Side chain changes in a minibinder against a DUF3168 protein

The target is a DUF3168 domain-containing protein, and the sequence used here may be just one domain of it. The site is a face of beta strands edged by loops, with both hydrophobic and charged side chains on display.

Target sequence: MNILNYIKNIIINDPILASEVNNRIYYYEVTEVDDTSDAFVVLTPILDRPSTYVSDKYLSETYFFQVDVEAYNHQQTIDITKRIRYLLSNENLNQASSQLDDYFKSTQRYVMSRRYRGIPKNQYYKGERVE

Starting minibinder, 91 residues: NEEAKKYLTERVQRQLMWYVLDLREEAGGSDNITISDLSREGFNDALSNIGFFIDGFFDRFVTAFKNYQPADEPIRFEAVRDAVEDLLLNQ

Structure prediction before any mutation:
């Protein structure tokens, strides 16, 4: 299952997030043709570092990914990040303990970066219903 | 182009700050992660998530970082950002 497509669909199907980021949702990187004139989201799958040492069984069933919300407006960045966290939590994708909030002088953007871990809710229910 | 260079700088800064956060978590949440706690392998792995590779970049980063804070103090993210700017923007 492509976790990045799953997360993107959650974002574009939410009227609040669609209003804020439209389709400005990018994978791994932002290219020269991508729109960065307003708030955008970058999705990156992450190699699981700290949780890897806890359980091999747990890792075989979970996804780990990073969601970066970037905008010129600090409050906008906060609001989008909180909404994404809420929607992902409802999908059994929970924020890992660490988080990064900062202003990046080079791009003049506020960035709120979060990492989430879990088994997507639709995959869990889908597996049960396929039987 | 200049905008792409600025964004690359932000991405590198962000991933290195995450590497420091990962080290703090491995140390039980301790802020006591210094420049000497960084490994070449871990540093390069953190940047591989965004496809970034420049030969010798770790050594250049460590050298540049020492211009911004004492090596025996816990890493400050401001110093990480400043060192990366030196290497990628202030050439």
């Amino acid at each position: 299952m492509n976790i990045l497509n799953y997360i993107k669909n959650i974002i574009i199907n939410d009227p609040i997030l669609a209003s804020e980021v439209n389709n400005r949702i990018y994978y791994y990187e932002v290219t020269e043709v991508d729109d960065t004139s307003d708030a955008f989201v970058v999705l990156t799958p992450i190699l699981d570092r700290p949780s890897t040492y806890v359980s091999d069984k747990y890792l075989s069933e979970t996804y780990f990914f990073q969601v970066d919300v970037e905008a010129y407006n600090h409050q906008q960045t906060i609001d989008i990040t909180k909404r994404i966290r809420y929607l992902l939590s409802n999908e059994n994708l929970n924020q890992a303990s660490s988080q990064l909030d900062d202003y990046f002088k080079s791009t003049q953007r506020y960035v709120m970066s979060r990492r989430y871990r879990g088994i997507p809710k639709n995959q869990y229910y889908k597996g049960e219903r396929v039987e | 182009n200049e905008e792409a260079k600025k964004y690359l700088t932000e991405r590198v800064q962000r991933q290195l700050m995450w590497y420091v956060l990962d080290l703090r978590e491995e140390a039980g949440g301790s802020d006591n992660i210094t420049i000497s706690d960084l490994s070449r392998e871990g540093f390069n792995d953190a940047l591989s998530n965004i496809g970034f590779f420049i030969d010798g970049f770790f050594d250049r980063f460590v050298t540049a970082f020492k211009n911004y804070q004492p090596a025996d103090e816990p890493i400050r993210f401001e110093a990480v950002r400043d060192a990366v700017e030196d290497l990628l923007l202030n050439q």

Nothing here has been measured: the structures and the effects on binding all come from a structure prediction model.

The binder lays helix 1 across the site. Its M17, W18 and L21 gather around target L100, while its E10, Q13 and R14 touch target F104, as does R81 from helix 4. Nearby sit the target's acidic D68 and E70. Each variant changes the running best, the top-ranked binder so far, and is compared with it.

The first variant combines E3K and R81K, and its predicted affinity is far above the start's. In helix 1, E3 has no lasting contact, whereas K3 lies against target E32 and hydrogen bonds to its backbone. K81 keeps arginine's salt bridge to target D102 and contact with F104, adding a hydrogen bond to the Y103 backbone. Either change could be responsible, and both carry forward.

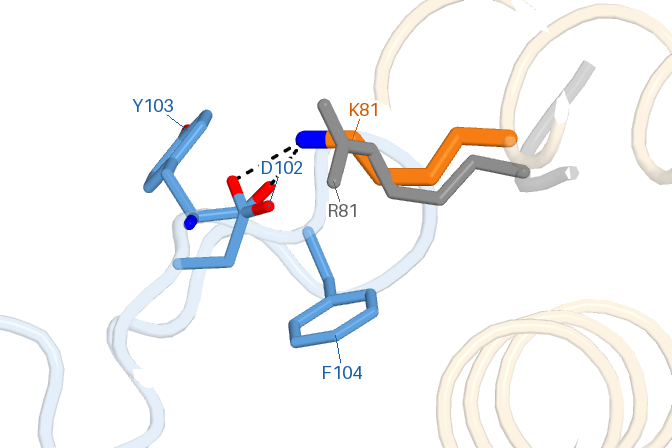
R81K beside target D102, Y103 and F104, with the old side chain gray, the new one orange and target residues blue. These views use one predicted model apiece and draw its polar contacts as dashes; the discussion ignores those that don't recur across predictions.

Our model estimates that K6S with E85D leaves binding about the same. In helix 1, S6 keeps lysine's contacts with target S106 and adds a hydrogen bond to its backbone. In helix 4, the shorter D85 still forms a salt bridge with target K105. The running best stays.

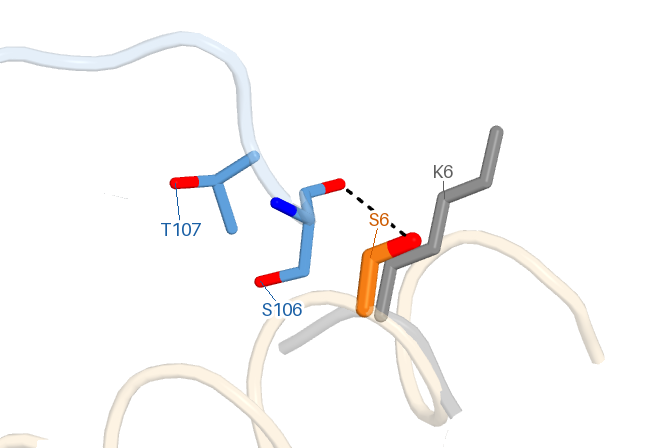
K6S beside target S106 and T107.

With K81H in place, the binder is predicted to fall far below the running best. Histidine still touches target F104, but its link to D102 is a hydrogen bond instead of a salt bridge, and the bond to Y103 disappears. Shorter and mostly neutral, it probably cannot serve the acid and the backbone together as lysine does.

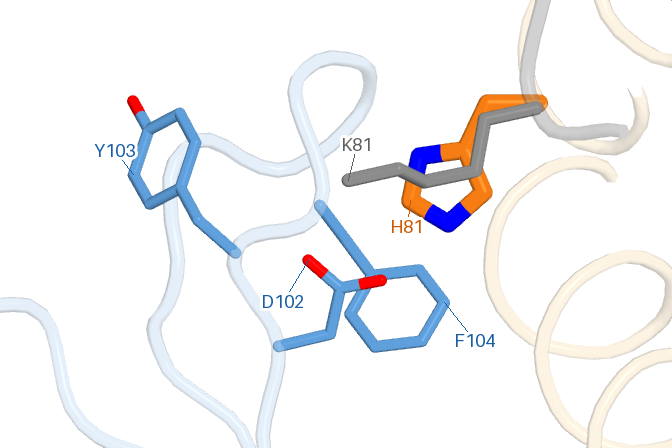
K81H with target D102, Y103 and F104.

For E10D with E85Q, predicted affinity drops below the running best. D10 keeps glutamate's contacts with target F104 and T107 and remains near the like charge of E70, but loses a salt bridge to R109. Neutral Q85 gives up the bridge to target K105. This pair alone cannot tell us which change matters.

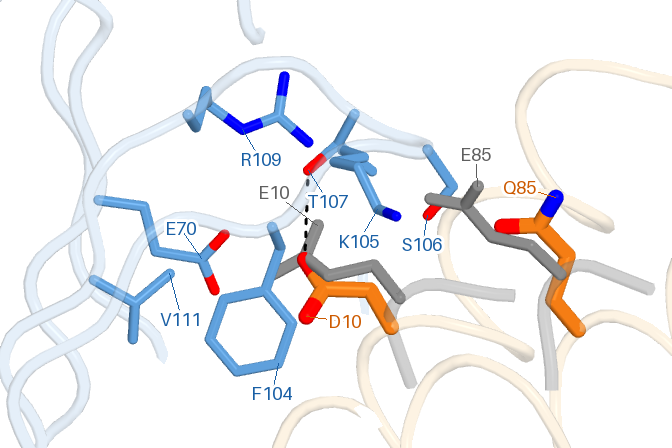
E10D and E85Q among target E70, F104, K105, T107 and R109.

Our model estimates that E85Q alone makes little difference to binding. The salt bridge to target K105 again disappears, so it seems dispensable. That points to E10D as the likely cost in the previous variant, perhaps because aspartate has less reach. The running best keeps both glutamates.

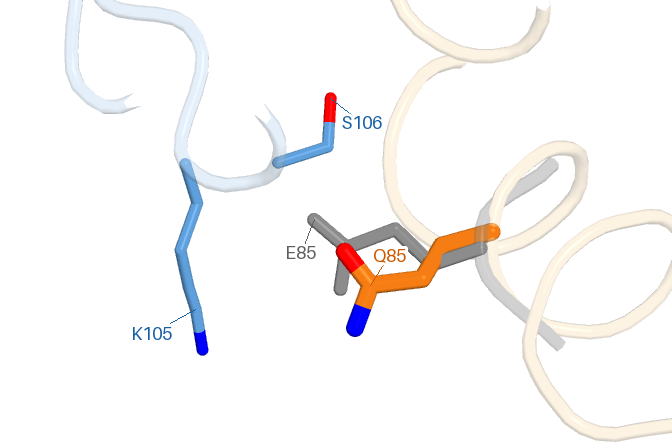
E85Q near target K105 and S106.

With E10W and M17E in place, the binder is expected to underperform the running best by a wide margin. W10 spreads over target E70, F104, T107 and V111 but loses the polar links to T107 and R109. M17 covers target L100, D102 and F104, whereas E17 leaves F104 and brings a negative charge beside D102. Both lost bonds and charge repulsion are plausible costs.

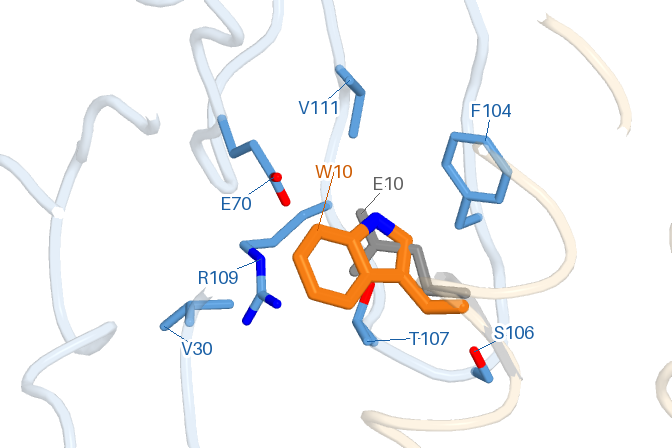
E10W among target E70, F104, T107, R109 and V111.

Y7Q retains roughly the predicted affinity of the running best. The helix 1 tyrosine rests against target T31, E32, T36, T107 and R109, hydrogen bonding to T36 and R109, while glutamine only grazes that patch. The contacts do not explain why so much can go at so little cost. Y7 stays.

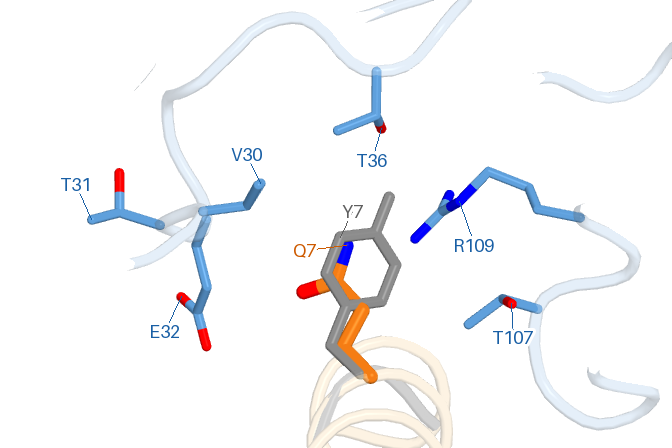
Y7Q with target T31, E32, T36, T107 and R109.

Our model estimates that R11K with W18H weakens binding. K11 trades arginine's salt bridge to target E29 for one to D68, plus hydrogen bonds to T44 and the Y28 backbone. H18 keeps the hydrogen bond to target S113 and adds one to S98, but no longer covers Q66 or Q99. The smaller ring may fill this surface poorly, though its effect is not isolated.

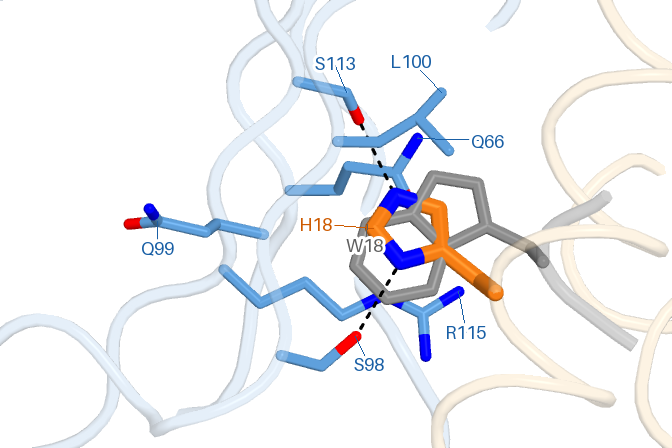
W18H among target Q66, S98, Q99, L100, S113 and R115.

With N1D and E78K in place, the binder about matches the running best in the prediction. At the binder's tip, N1 only brushes target E32, and D1 puts a like charge near it. In helix 4, K78 removes a like charge near target D102 without finding a partner. The effects may be small or may cancel, and neither change is kept.

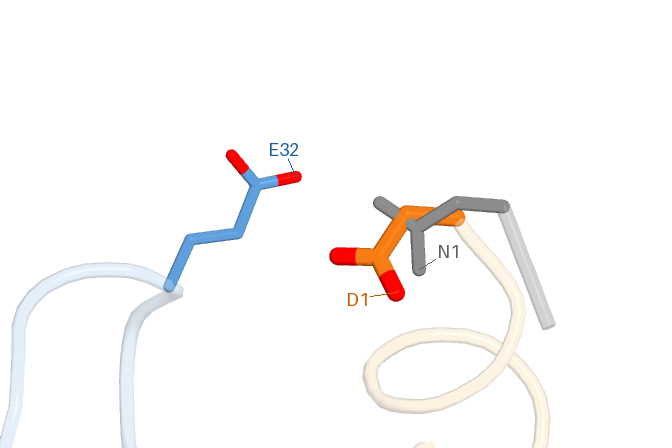
N1D near target E32.

For R11L with L21Y, computed affinity is far lower than in the running best. L11 loses the salt bridge to target E29 and hardly reaches the surface. Y21 sits on target L100 as leucine does, with no new partner for its larger ring. Removing a positive charge from this acidic region may be the problem, but the added bulk could also contribute.

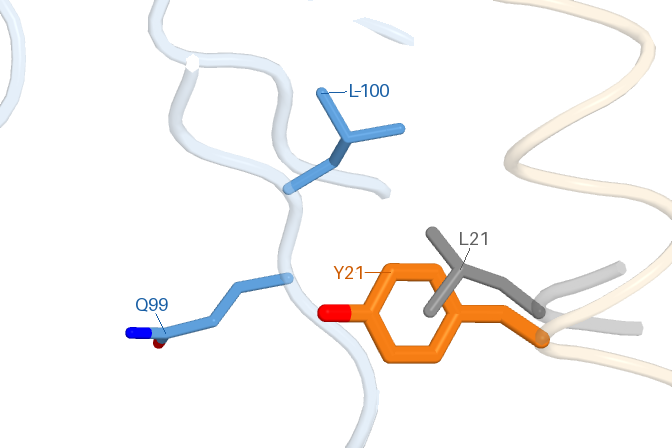
L21Y beside target Q99 and L100.

Our model estimates that R14I boosts binding. Isoleucine keeps the contact with target F104 while giving up arginine's salt bridges to D68 and E70. A compact hydrophobic side chain may simply suit the aromatic ring better. The acids also keep a partner, since binder R11, previously paired with target E29, now bridges to both. R14I joins K3 and K81 in the running best.

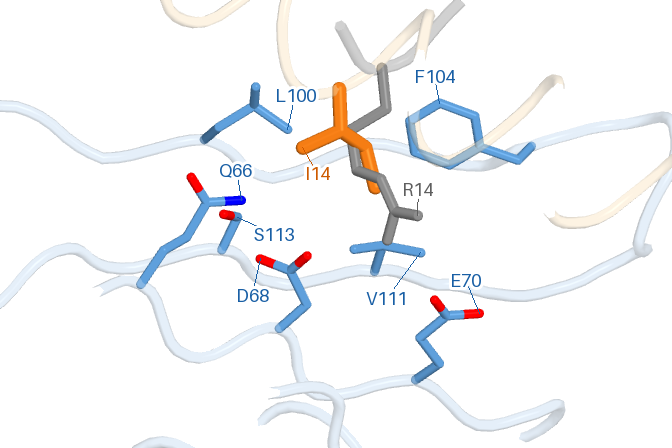
R14I among target D68, E70, L100, F104 and V111.

With E10Q and E85D in place, the binder is predicted to be level with the running best. Q10 replaces the like-charge pairing with target E70 by a hydrogen bond and keeps its bond to T107. E85 now only skims target K105 and S106, and D85 makes no stable contact. The neater charge arrangement brings no clear gain, so neither change carries forward.

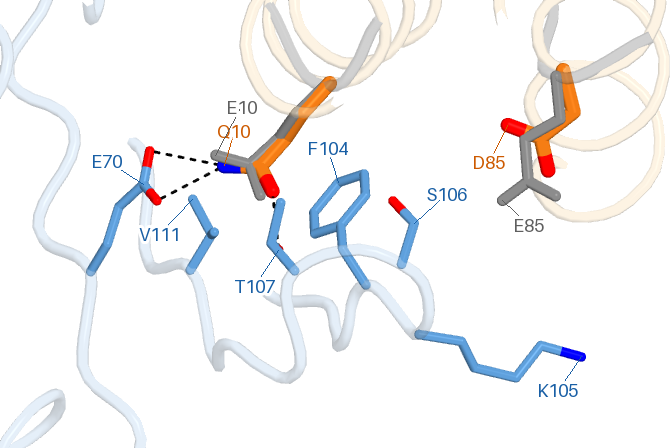
E10Q and E85D with target E70, F104, K105, S106 and T107.

A4R with E10Q leaves modelled affinity about where it is. In helix 1, R4 keeps alanine's backbone hydrogen bond to target E32 and exchanges packing there for a salt bridge to E29. Q10 again bonds to target E70 and T107. The running best is unchanged, but both glutamine variants suggest that length and hydrogen bonding matter more than charge at binder position 10.

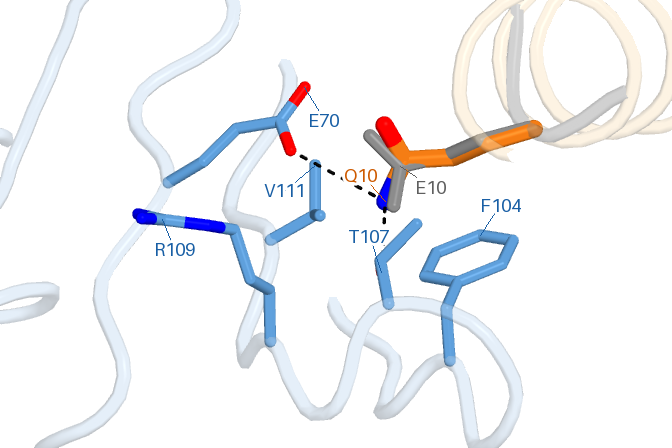
E10Q among target E70, F104, T107, R109 and V111.

Our model estimates that L21T does not appreciably change binding. The smaller threonine has only a glancing contact with target S98 and L100, where leucine rests against L100. Binder F77 now touches that target leucine and may compensate. L21 stays.

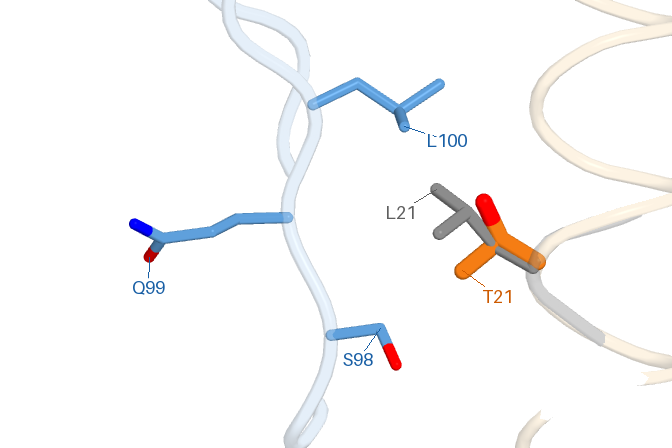
L21T near target S98, Q99 and L100.

With R11Q and Q13M in place, the binder is predicted to do far worse than the running best. Q11 loses arginine's contact with target V42 and its salt bridges to D68 and E70. The pose shifts: M13 meets target Y58, whereas Q13 lies on target F104, and binder K3 lets go of target E32. Leaving the acids unpaired is a plausible cause, though methionine may also encourage the move.

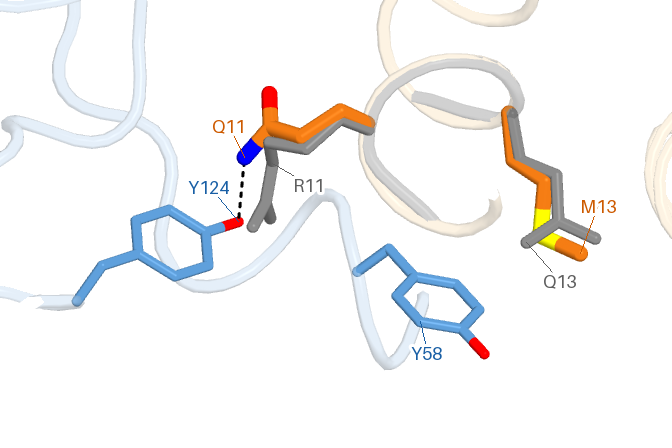
R11Q and Q13M with target Y58 and Y124, the old binder laid onto the new pose.

For E2H, predicted affinity is essentially that of the running best. Both side chains, at the start of helix 1, scarcely reach target E32, so there is probably little to gain or lose. The change is not kept.

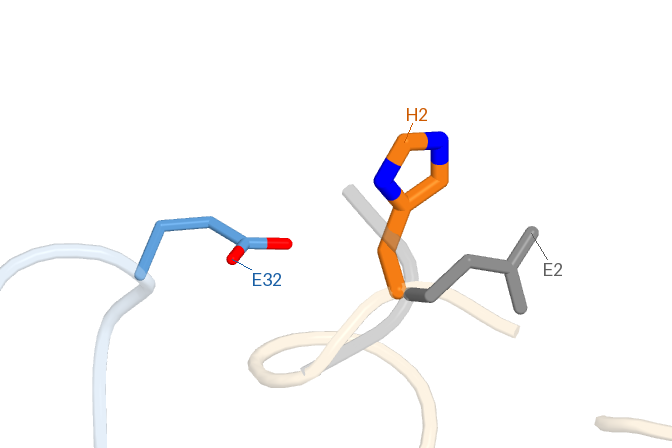
E2H near target E32.

Our model estimates that F53Q with E85Y has little effect on binding. Binder position 53 lies in a loop, where neither side chain holds a contact with the target. Y85 settles against target K105 and S106, which glutamate only skims, but the added contact brings no evident benefit. Neither change is kept.

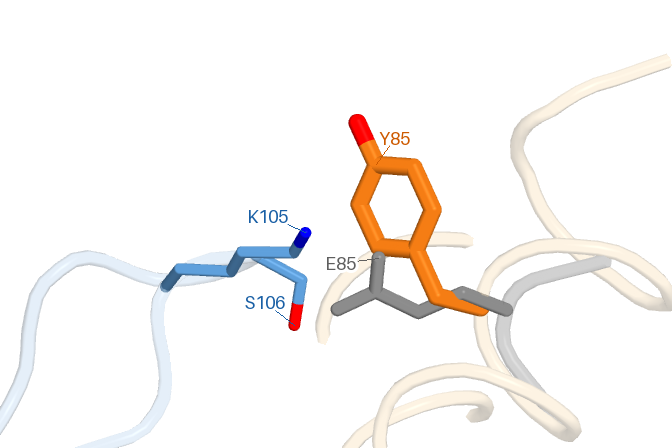
E85Y beside target K105 and S106.

The best design overall carries E3K, R81K and R14I. It is predicted to bind far better than the start, and the model is confident in its interface.

Final sequence: NEKAKKYLTERVQIQLMWYVLDLREEAGGSDNITISDLSREGFNDALSNIGFFIDGFFDRFVTAFKNYQPADEPIRFEAVKDAVEDLLLNQ

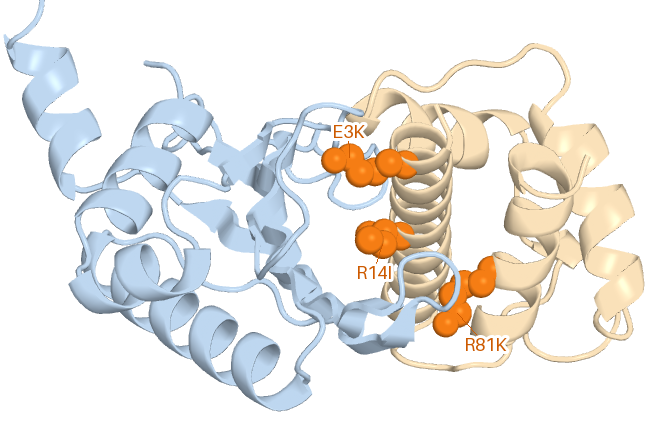
The final complex, with the target pale blue, the binder pale orange and side chains that differ from the start as orange spheres.

Against this target, the predictions favor a helix that covers target L100 and F104, with positive charges placed to meet the surrounding acids. The clearest preferences are for isoleucine over arginine at binder position 14, against target F104, and for lysine at binder position 81, reaching target D102 and the Y103 backbone.

Paired changes give more tentative support to other binder residues: lysine at 3 by target E32, arginine at 11 for target D68 and E70, glutamate or glutamine at 10 for target T107, and hydrophobic methionine at 17 and broad tryptophan at 18 around target L100. Binder positions 1, 2, 4, 6, 7, 21, 53, 78 and 85 tolerate the changes tried, without clear gain.

The predictions argue against histidine at binder position 81 and, less directly, against shortening or greatly enlarging 10, replacing the arginine at 11, shrinking 18, or putting an acid at 17 beside target D102.